The target is a DUF4363 domain-containing protein from Bacillales.

Target sequence: MVKRISLMLLAFIVLSGCSTGSKEFKVQMNAIEQQLISEDWEALSPQLNTLVEAYDKNKWKIQLLGDEGEYERLYESINRLRAAVDSKDAESASLELATLKTIVQDIYSL

Starting binder sequence: LLRQLKAEVKKIAKEDDDPSAAIFLLMILDYIEERQEIRKARRQPPPGGMSVADQQREQNYQDFLNKVKKKKHQ

Backbone model:
């Protein structure tokens, strides 16, 4: 009985977690996109910290839904985006944002 | 993580008198695994072409550039 209830709770959590994680990343990526369009480097740095926090919060879901290549590339893309923002390199940041969006879209595309 | 979780749930299903919940969770996990394999295949480019994943990334970049151009021409 306890095992059955636990398994059903886990199944529900898995099914419901996909939309919540996707929404959180989408909000952060949209904010970063607007800040890149405006070239607001001062706002971008803390926004990237918020994105890293979202990754850490959702790491278990990302590793469940994504294959190894996907979640490793996601983490790398976030770090490269941060590096581009730290260097105020708009072209590199724009390219990494496009990469980041693609990976998130793939991981959460059930 | 997915392989580890499937292994544990299969173990529970074999040990349980009523494995209905374990079988349901395995069906969900099998679906997730199938989606991963489909995405992996879509990342493979055709000879002389661009993968589906690369096409999506290019589209996302062009969408961004169009937004930049729209702002500059306001």
């Amino acid at each position: 009985m306890v095992k059955r209830i636990s398994l059903m709770l886990l199944a529900f959590i898995v099914l419901s977690g996909c939309s919540t994680g996707s929404k959180e990343f989408k909000v952060q990526m949209n904010a970063i996109e607007q800040q890149l369009i405006s070239e607001d480097w001062e706002a971008l740095s803390p926004q990237l910290n918020t994105l890293v926090e979202a990754y850490d919060k959702n790491k278990w879901k990302i590793q469940l839904l994504g294959d190894e290549g996907e979640y490793e590339r996601l983490y790398e893309s976030i770090n490269r985006l941060r590096a581009a923002v730290d260097s105020k390199d708009a072209e590199s940041a724009s390219l990494e944002l496009a990469t980041l969006k693609t990976i998130v879209q793939d991981i959460y595309s059930l | 993580l997915l392989r580890q979780l499937k292994a544990e749930v299969k173990k529970i299903a074999k040990e349980d008198d009523d494995p209905s919940a374990a079988i349901f969770l395995l069906m969900i996990l099998d679906y997730i695994e199938e989606r991963q394999e489909i995405r992996k295949a879509r990342r493979q480019p055709p000879p002389g072409g661009m993968s589906v994943a690369d096409q999506q990334r290019e589209q996302n970049y062009q969408d961004f550039l169009n937004k930049v151009k729209k702002k500059k021409h306001q």

All structures and effects described here are predictions from a model, with no experiment behind them.

The first candidate has phenylalanine in place of Ala21, in the binder's second helix. Predicted affinity is essentially unchanged. Alanine rests against the target's Leu7 and Met8, whereas the much larger ring finds no stable partner. New contacts from the binder's Ile12 and Glu15 to the target's Lys3 may offset this and other lost packing. The starting design remains the reference, the best design so far.

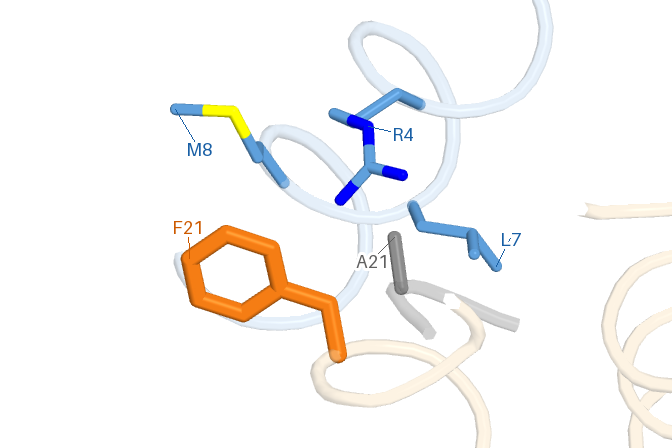
Phenylalanine in place of Ala21 near the target's Arg4, Leu7 and Met8, with the old side chain gray, the new one orange and target residues blue. In every panel, a dashed line is a polar contact in that particular model; a bond that most other predictions lack is treated as absent in the text.

With glutamine in place of Phe64, in the binder's third helix, predicted affinity falls. The ring lies against the target's Glu33, Leu36, Ile37 and Ser94, and without it the model cannot place the binder reliably. A polar amide is probably a poor cover for this partly hydrophobic patch. Phe64 stays.

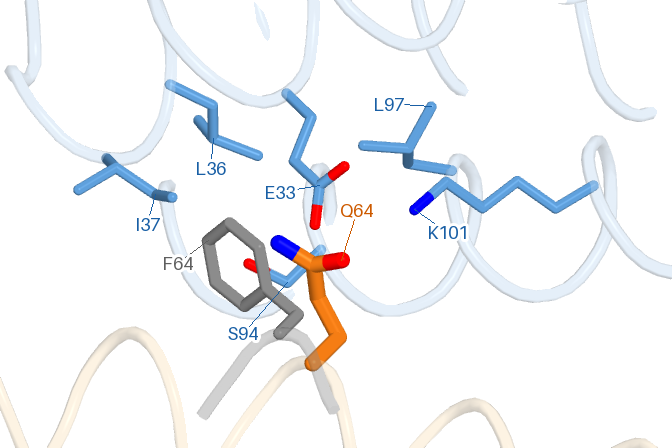
Glutamine in place of Phe64, with the target's Glu33, Leu36, Ile37 and Ser94.

Asparagine in place of Arg39, in the second helix, brings a predicted gain. Arginine forms a salt bridge with the target's Glu70 and hydrogen bonds to the backbone of Leu65 and Asp106. Asparagine gives up the Leu65 bond but keeps the one to Asp106, and meets Glu70 through a neutral hydrogen bond. A short amide may reach these partners with less flexibility to lose on binding. This candidate becomes the reference.

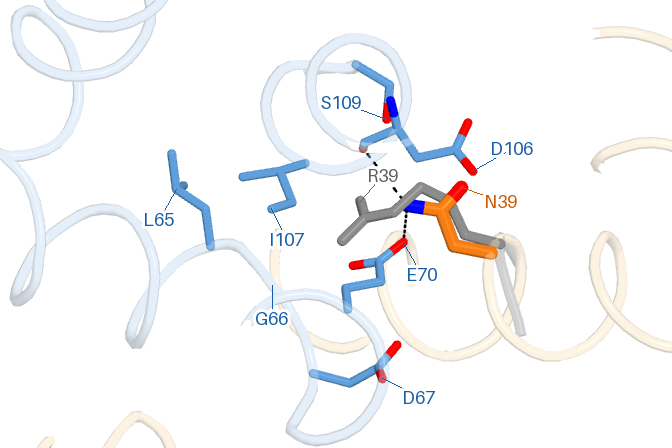
Asparagine in place of Arg39, with the target's Leu65, Glu70 and Asp106.

The next candidate combines phenylalanine in place of Leu25, glutamate in place of Arg35 and tyrosine in place of Lys71. The predicted loss is large. In the reference, Leu25 touches the target's Leu10 and Ala11, Arg35 meets Ser109 and Leu110, and Lys71 meets Ile37 and Ser38. No dependable arrangement emerges for the candidate, so added bulk and reversed charge cannot be told apart as causes. None of the mutations is kept.

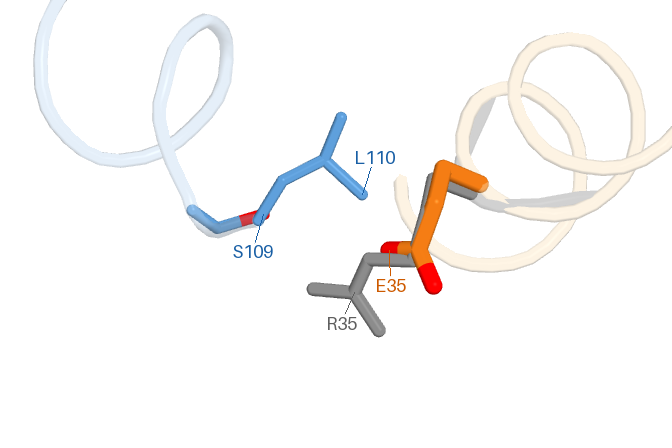
Glutamate in place of Arg35, with the target's Ser109 and Leu110.

Valine in place of Leu1, arginine in place of Asp18 and lysine in place of Arg43 together make predicted affinity fall sharply. The binding geometry becomes uncertain. In the reference, Leu1 touches the target's Leu64, Asp18 grazes Arg4, and Arg43 forms salt bridges with Asp67 and Glu70. Arginine at position 18 might repel the target's Arg4, and lysine might bridge the acidic pair less well, but neither effect is isolated. The reference stands.

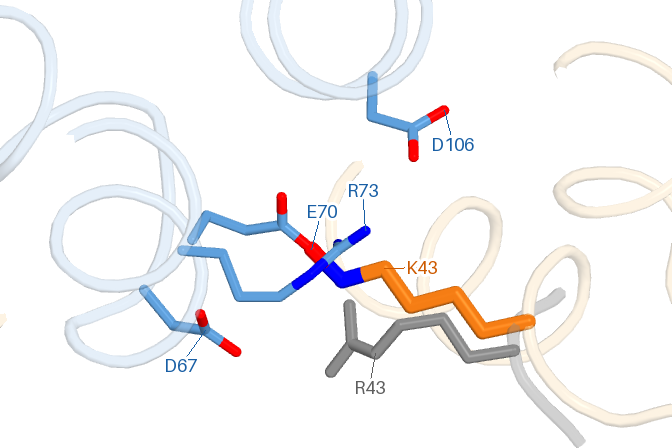
Lysine in place of Arg43, with the target's Asp67, Glu70 and Arg73.

When the second helix carries asparagine in place of Arg35, predicted affinity rises. Both side chains hydrogen bond to the target's Ser109 and lie against Leu110, so arginine's length and charge appear unnecessary. The binder's Asn39 also trades its bond to the target's Glu70 for one to Ser109, and its Gln56 gains a bond to the target's Gln105. These adjustments may contribute. Asn35 joins Asn39 in the reference.

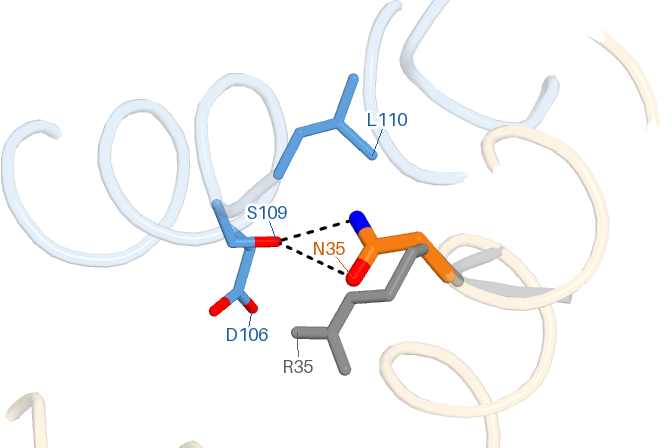
Asparagine in place of Arg35, with the target's Asp106, Ser109 and Leu110.

Another candidate has aspartate in place of Glu15, histidine in place of Arg43 and glutamine in place of Phe64. It suffers a large predicted loss and is set aside. No reliable complex is obtained. Glu15 only brushes the target's Lys3, but Arg43 pairs with Asp67 and Glu70, a role that a shorter, mostly neutral histidine would struggle to fill. Glutamine at position 64 is already unfavorable alone and probably shares responsibility.

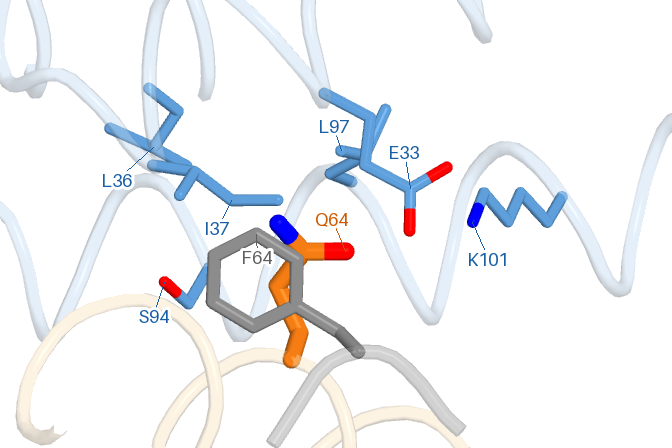
Glutamine in place of Phe64, with the target's Glu33, Leu36, Ile37 and Ser94.

Histidine in place of Arg42, in the second helix, leaves predicted affinity about level. Arginine's salt bridge to the target's Asp106 disappears, and histidine makes no lasting contact. The bridge seems to contribute little, perhaps because pairing charges barely repays the cost of taking them from water. The reference keeps Arg42.

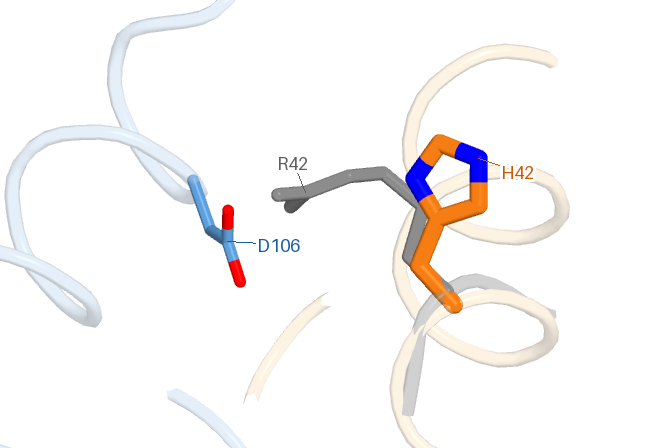
Histidine in place of Arg42, with the target's Asp106.

Lysine in place of Glu15, in the first helix, produces no appreciable predicted change. Glutamate only skims the target's Lys3, and lysine has no consistent partner. Reversing a charge presumably matters little when the side chain can point away into solvent. Glu15 is retained.

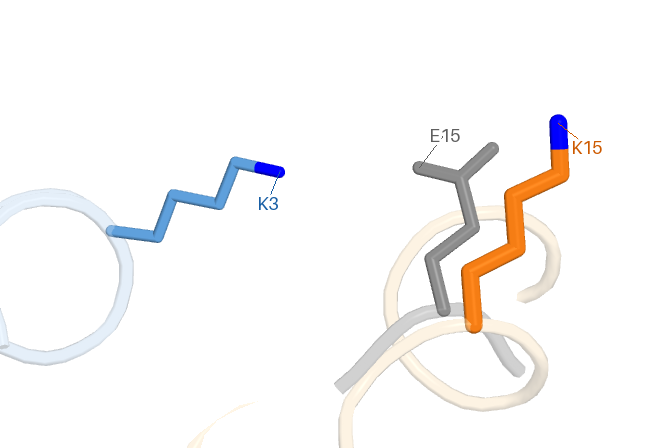
Lysine in place of Glu15, with the target's Lys3.

With asparagine in place of Arg42, valine in place of Phe64 and serine in place of Lys71, predicted affinity falls steeply. Position 42 loses its bridge to the target's Asp106, and serine bonds to the backbone of the target's Ile37 where lysine touched Ile37 and Ser38. Valine reaches the target's Ser94 and Leu97, but no longer Glu33, Leu36 or Ile37. Since histidine at position 42 gives up the same bridge without penalty, the missing ring is the likelier cause, though this remains an inference. The reference is unchanged.

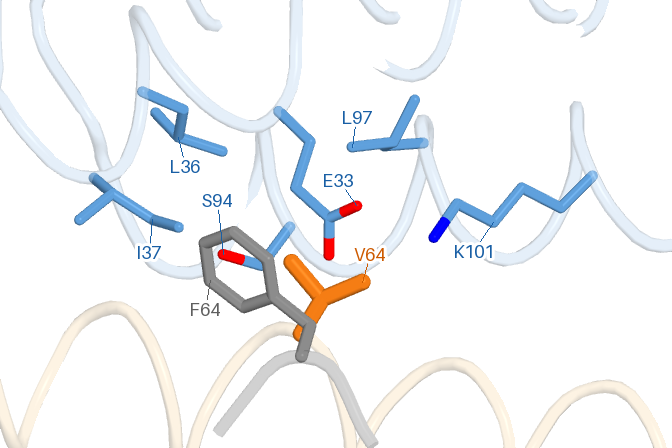
Valine in place of Phe64, with the target's Glu33, Leu36, Ile37, Ser94 and Leu97.

At the binder's N terminus, methionine in place of Leu1 and alanine in place of Leu2 give a predicted gain. Methionine keeps contact with the target's Leu64 but not Gln63, while alanine hardly reaches the Leu64 that leucine rested on. Packing decreases, so the contacts do not explain the result, and neither mutation can be credited alone. Both enter the reference.

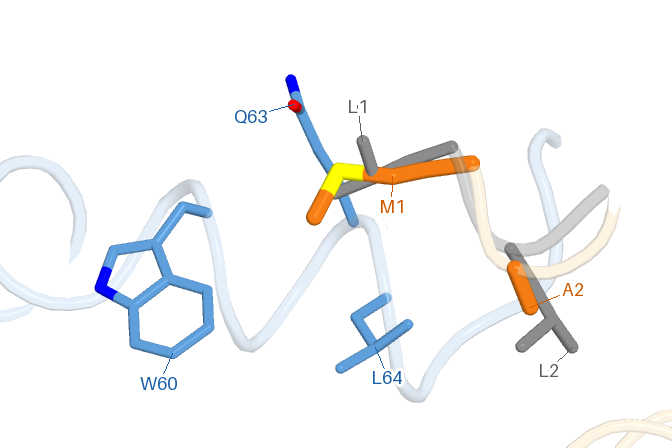
Methionine in place of Leu1 and alanine in place of Leu2, with the target's Trp60, Gln63 and Leu64.

The next candidate carries glutamate in place of Asp16, phenylalanine in place of Tyr61 and tyrosine in place of Phe64. Predicted affinity holds roughly steady. Position 16 exchanges a salt bridge with the target's Arg4 for a glancing contact with Lys3. Both rings preserve their packing, position 61 on the target's Ser94 and Leu95, and position 64 on Glu33, Leu36, Ile37 and Ser94. The ring itself seems to matter more than its hydroxyl group. These mutations are not carried forward.

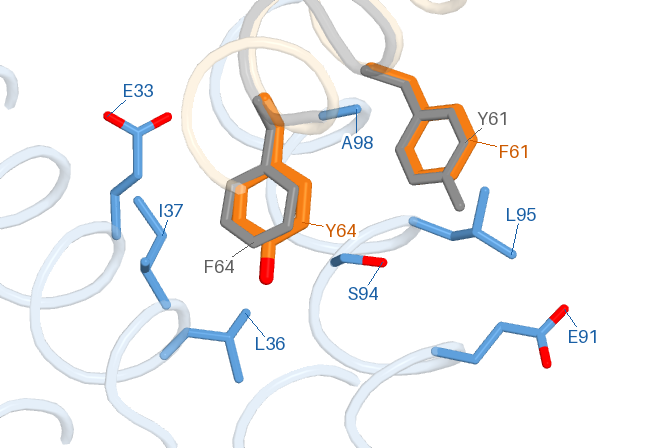
Tyrosine in place of Phe64 and phenylalanine in place of Tyr61, with the target's Leu36, Ile37, Ser94 and Leu95.

Lysine in place of Phe64 causes a large predicted loss. The model no longer settles on a binding mode. Although the target's Glu33 offers an opposite charge nearby, a flexible, charged chain probably cannot replace a broad ring against the target's Leu36 and Ile37. The reference retains phenylalanine.

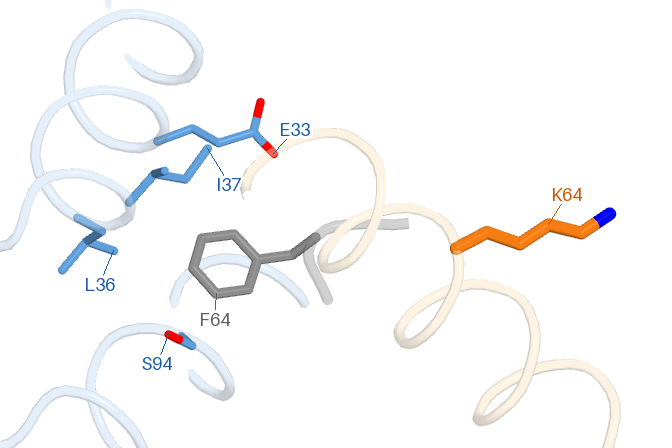
Lysine in place of Phe64, overlaid on the reference's pose, with the target's Glu33, Leu36, Ile37 and Ser94.

For alanine in place of Gln36 together with threonine in place of Asn60, predicted affinity falls a long way. The binder's placement is again uncertain. In the reference, Gln36 hydrogen bonds to the backbone of the target's Leu64 and Leu65, and Asn60 to its Thr102 and Gln105. Alanine's side chain cannot make such bonds, and threonine has a shorter reach than asparagine, so either mutation could be responsible. Both amides stay.

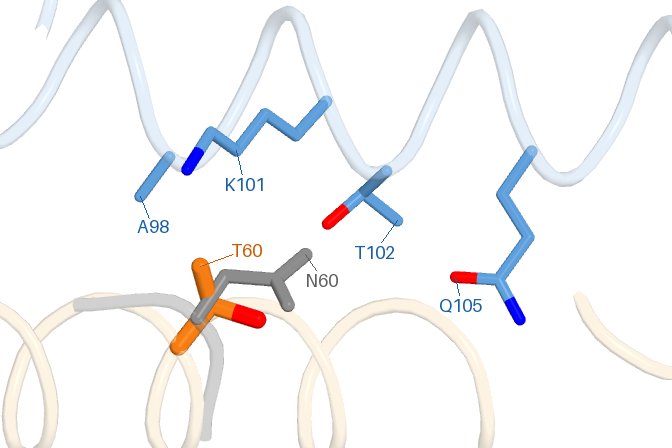
Threonine in place of Asn60, with the target's Ala98, Thr102 and Gln105.

Tyrosine in place of Asn35, isoleucine in place of Arg57 and alanine in place of Asn60 lead to a severe predicted loss. No trustworthy structure results. The mutations put a bulky ring beside the target's Ser109, alter the side chain lying along its Ala98 and Thr99, and remove the amide that bonds to its Thr102 and Gln105. Asn60 is replaced in both this candidate and the previous one, which suggests that it matters without proving it. The reference stands.

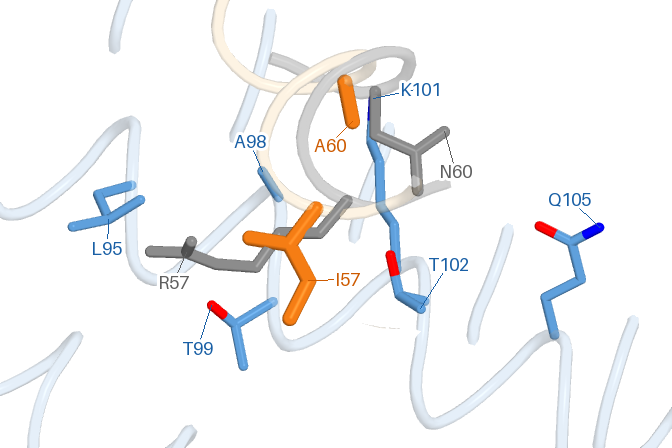
Isoleucine in place of Arg57 and alanine in place of Asn60, with the target's Ala98, Thr99, Thr102 and Gln105.

With leucine in place of Tyr31, lysine in place of Ala41 and arginine in place of Lys67, predicted affinity rises. Leucine makes less contact with the target's Leu110 than tyrosine does, and position 41 has no stable partner before or after. Arginine, like lysine, forms a salt bridge with the target's Glu33 while sitting near its positive Lys101. The binder's Asn39 regains a hydrogen bond to the target's Glu70, but the contacts single out no mutation as the cause. All three are kept.

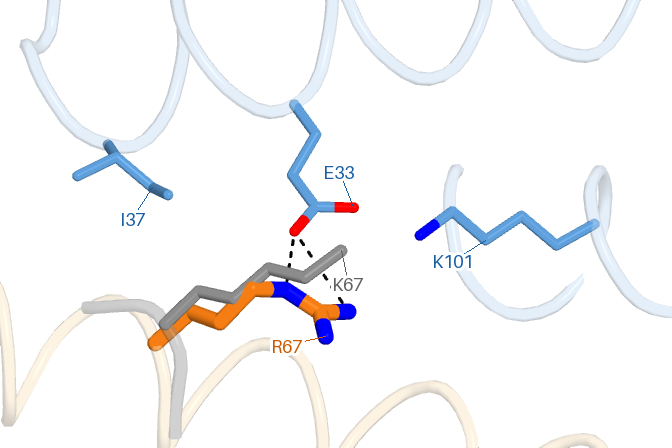
Arginine in place of Lys67, with the target's Glu33, Ile37 and Lys101.

This candidate is the best overall, with a confidently modelled interface and a large predicted gain over the starting design. It carries Met1, Ala2, Leu31, Asn35, Asn39, Lys41 and Arg67.

Final binder sequence: MARQLKAEVKKIAKEDDDPSAAIFLLMILDLIEENQEINKKRRQPPPGGMSVADQQREQNYQDFLNRVKKKKHQ

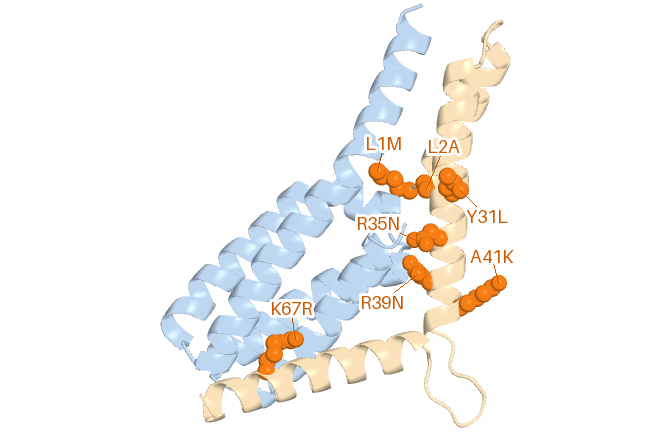
The final complex, with the target pale blue, the binder pale orange and side chains that differ from the start shown as orange spheres.

Against this target, the predictions most clearly favor an aromatic ring at binder position 64, covering the target's Leu36 and Ile37. Phenylalanine serves, and tyrosine is tolerated in combination. Glutamine and lysine are best avoided, as is probably valine. In the second helix, the predictions prefer asparagine to arginine at positions 35 and 39, where short amides bond to the target's Ser109, Asp106 and Glu70.

With less certainty, since they change only alongside other residues, the predictions favor keeping the hydrogen-bonding amides Gln36 and Asn60, and Arg43 against the target's acidic Asp67 and Glu70. Nonpolar binder residues, including Ala21 and Leu25, cover the target's N-terminal helix from Leu7 to Leu15, and added bulk there shows no predicted benefit. The charges at binder positions 15 and 42 appear dispensable, so the predictions put aromatic packing and well-placed amides ahead of such salt bridges.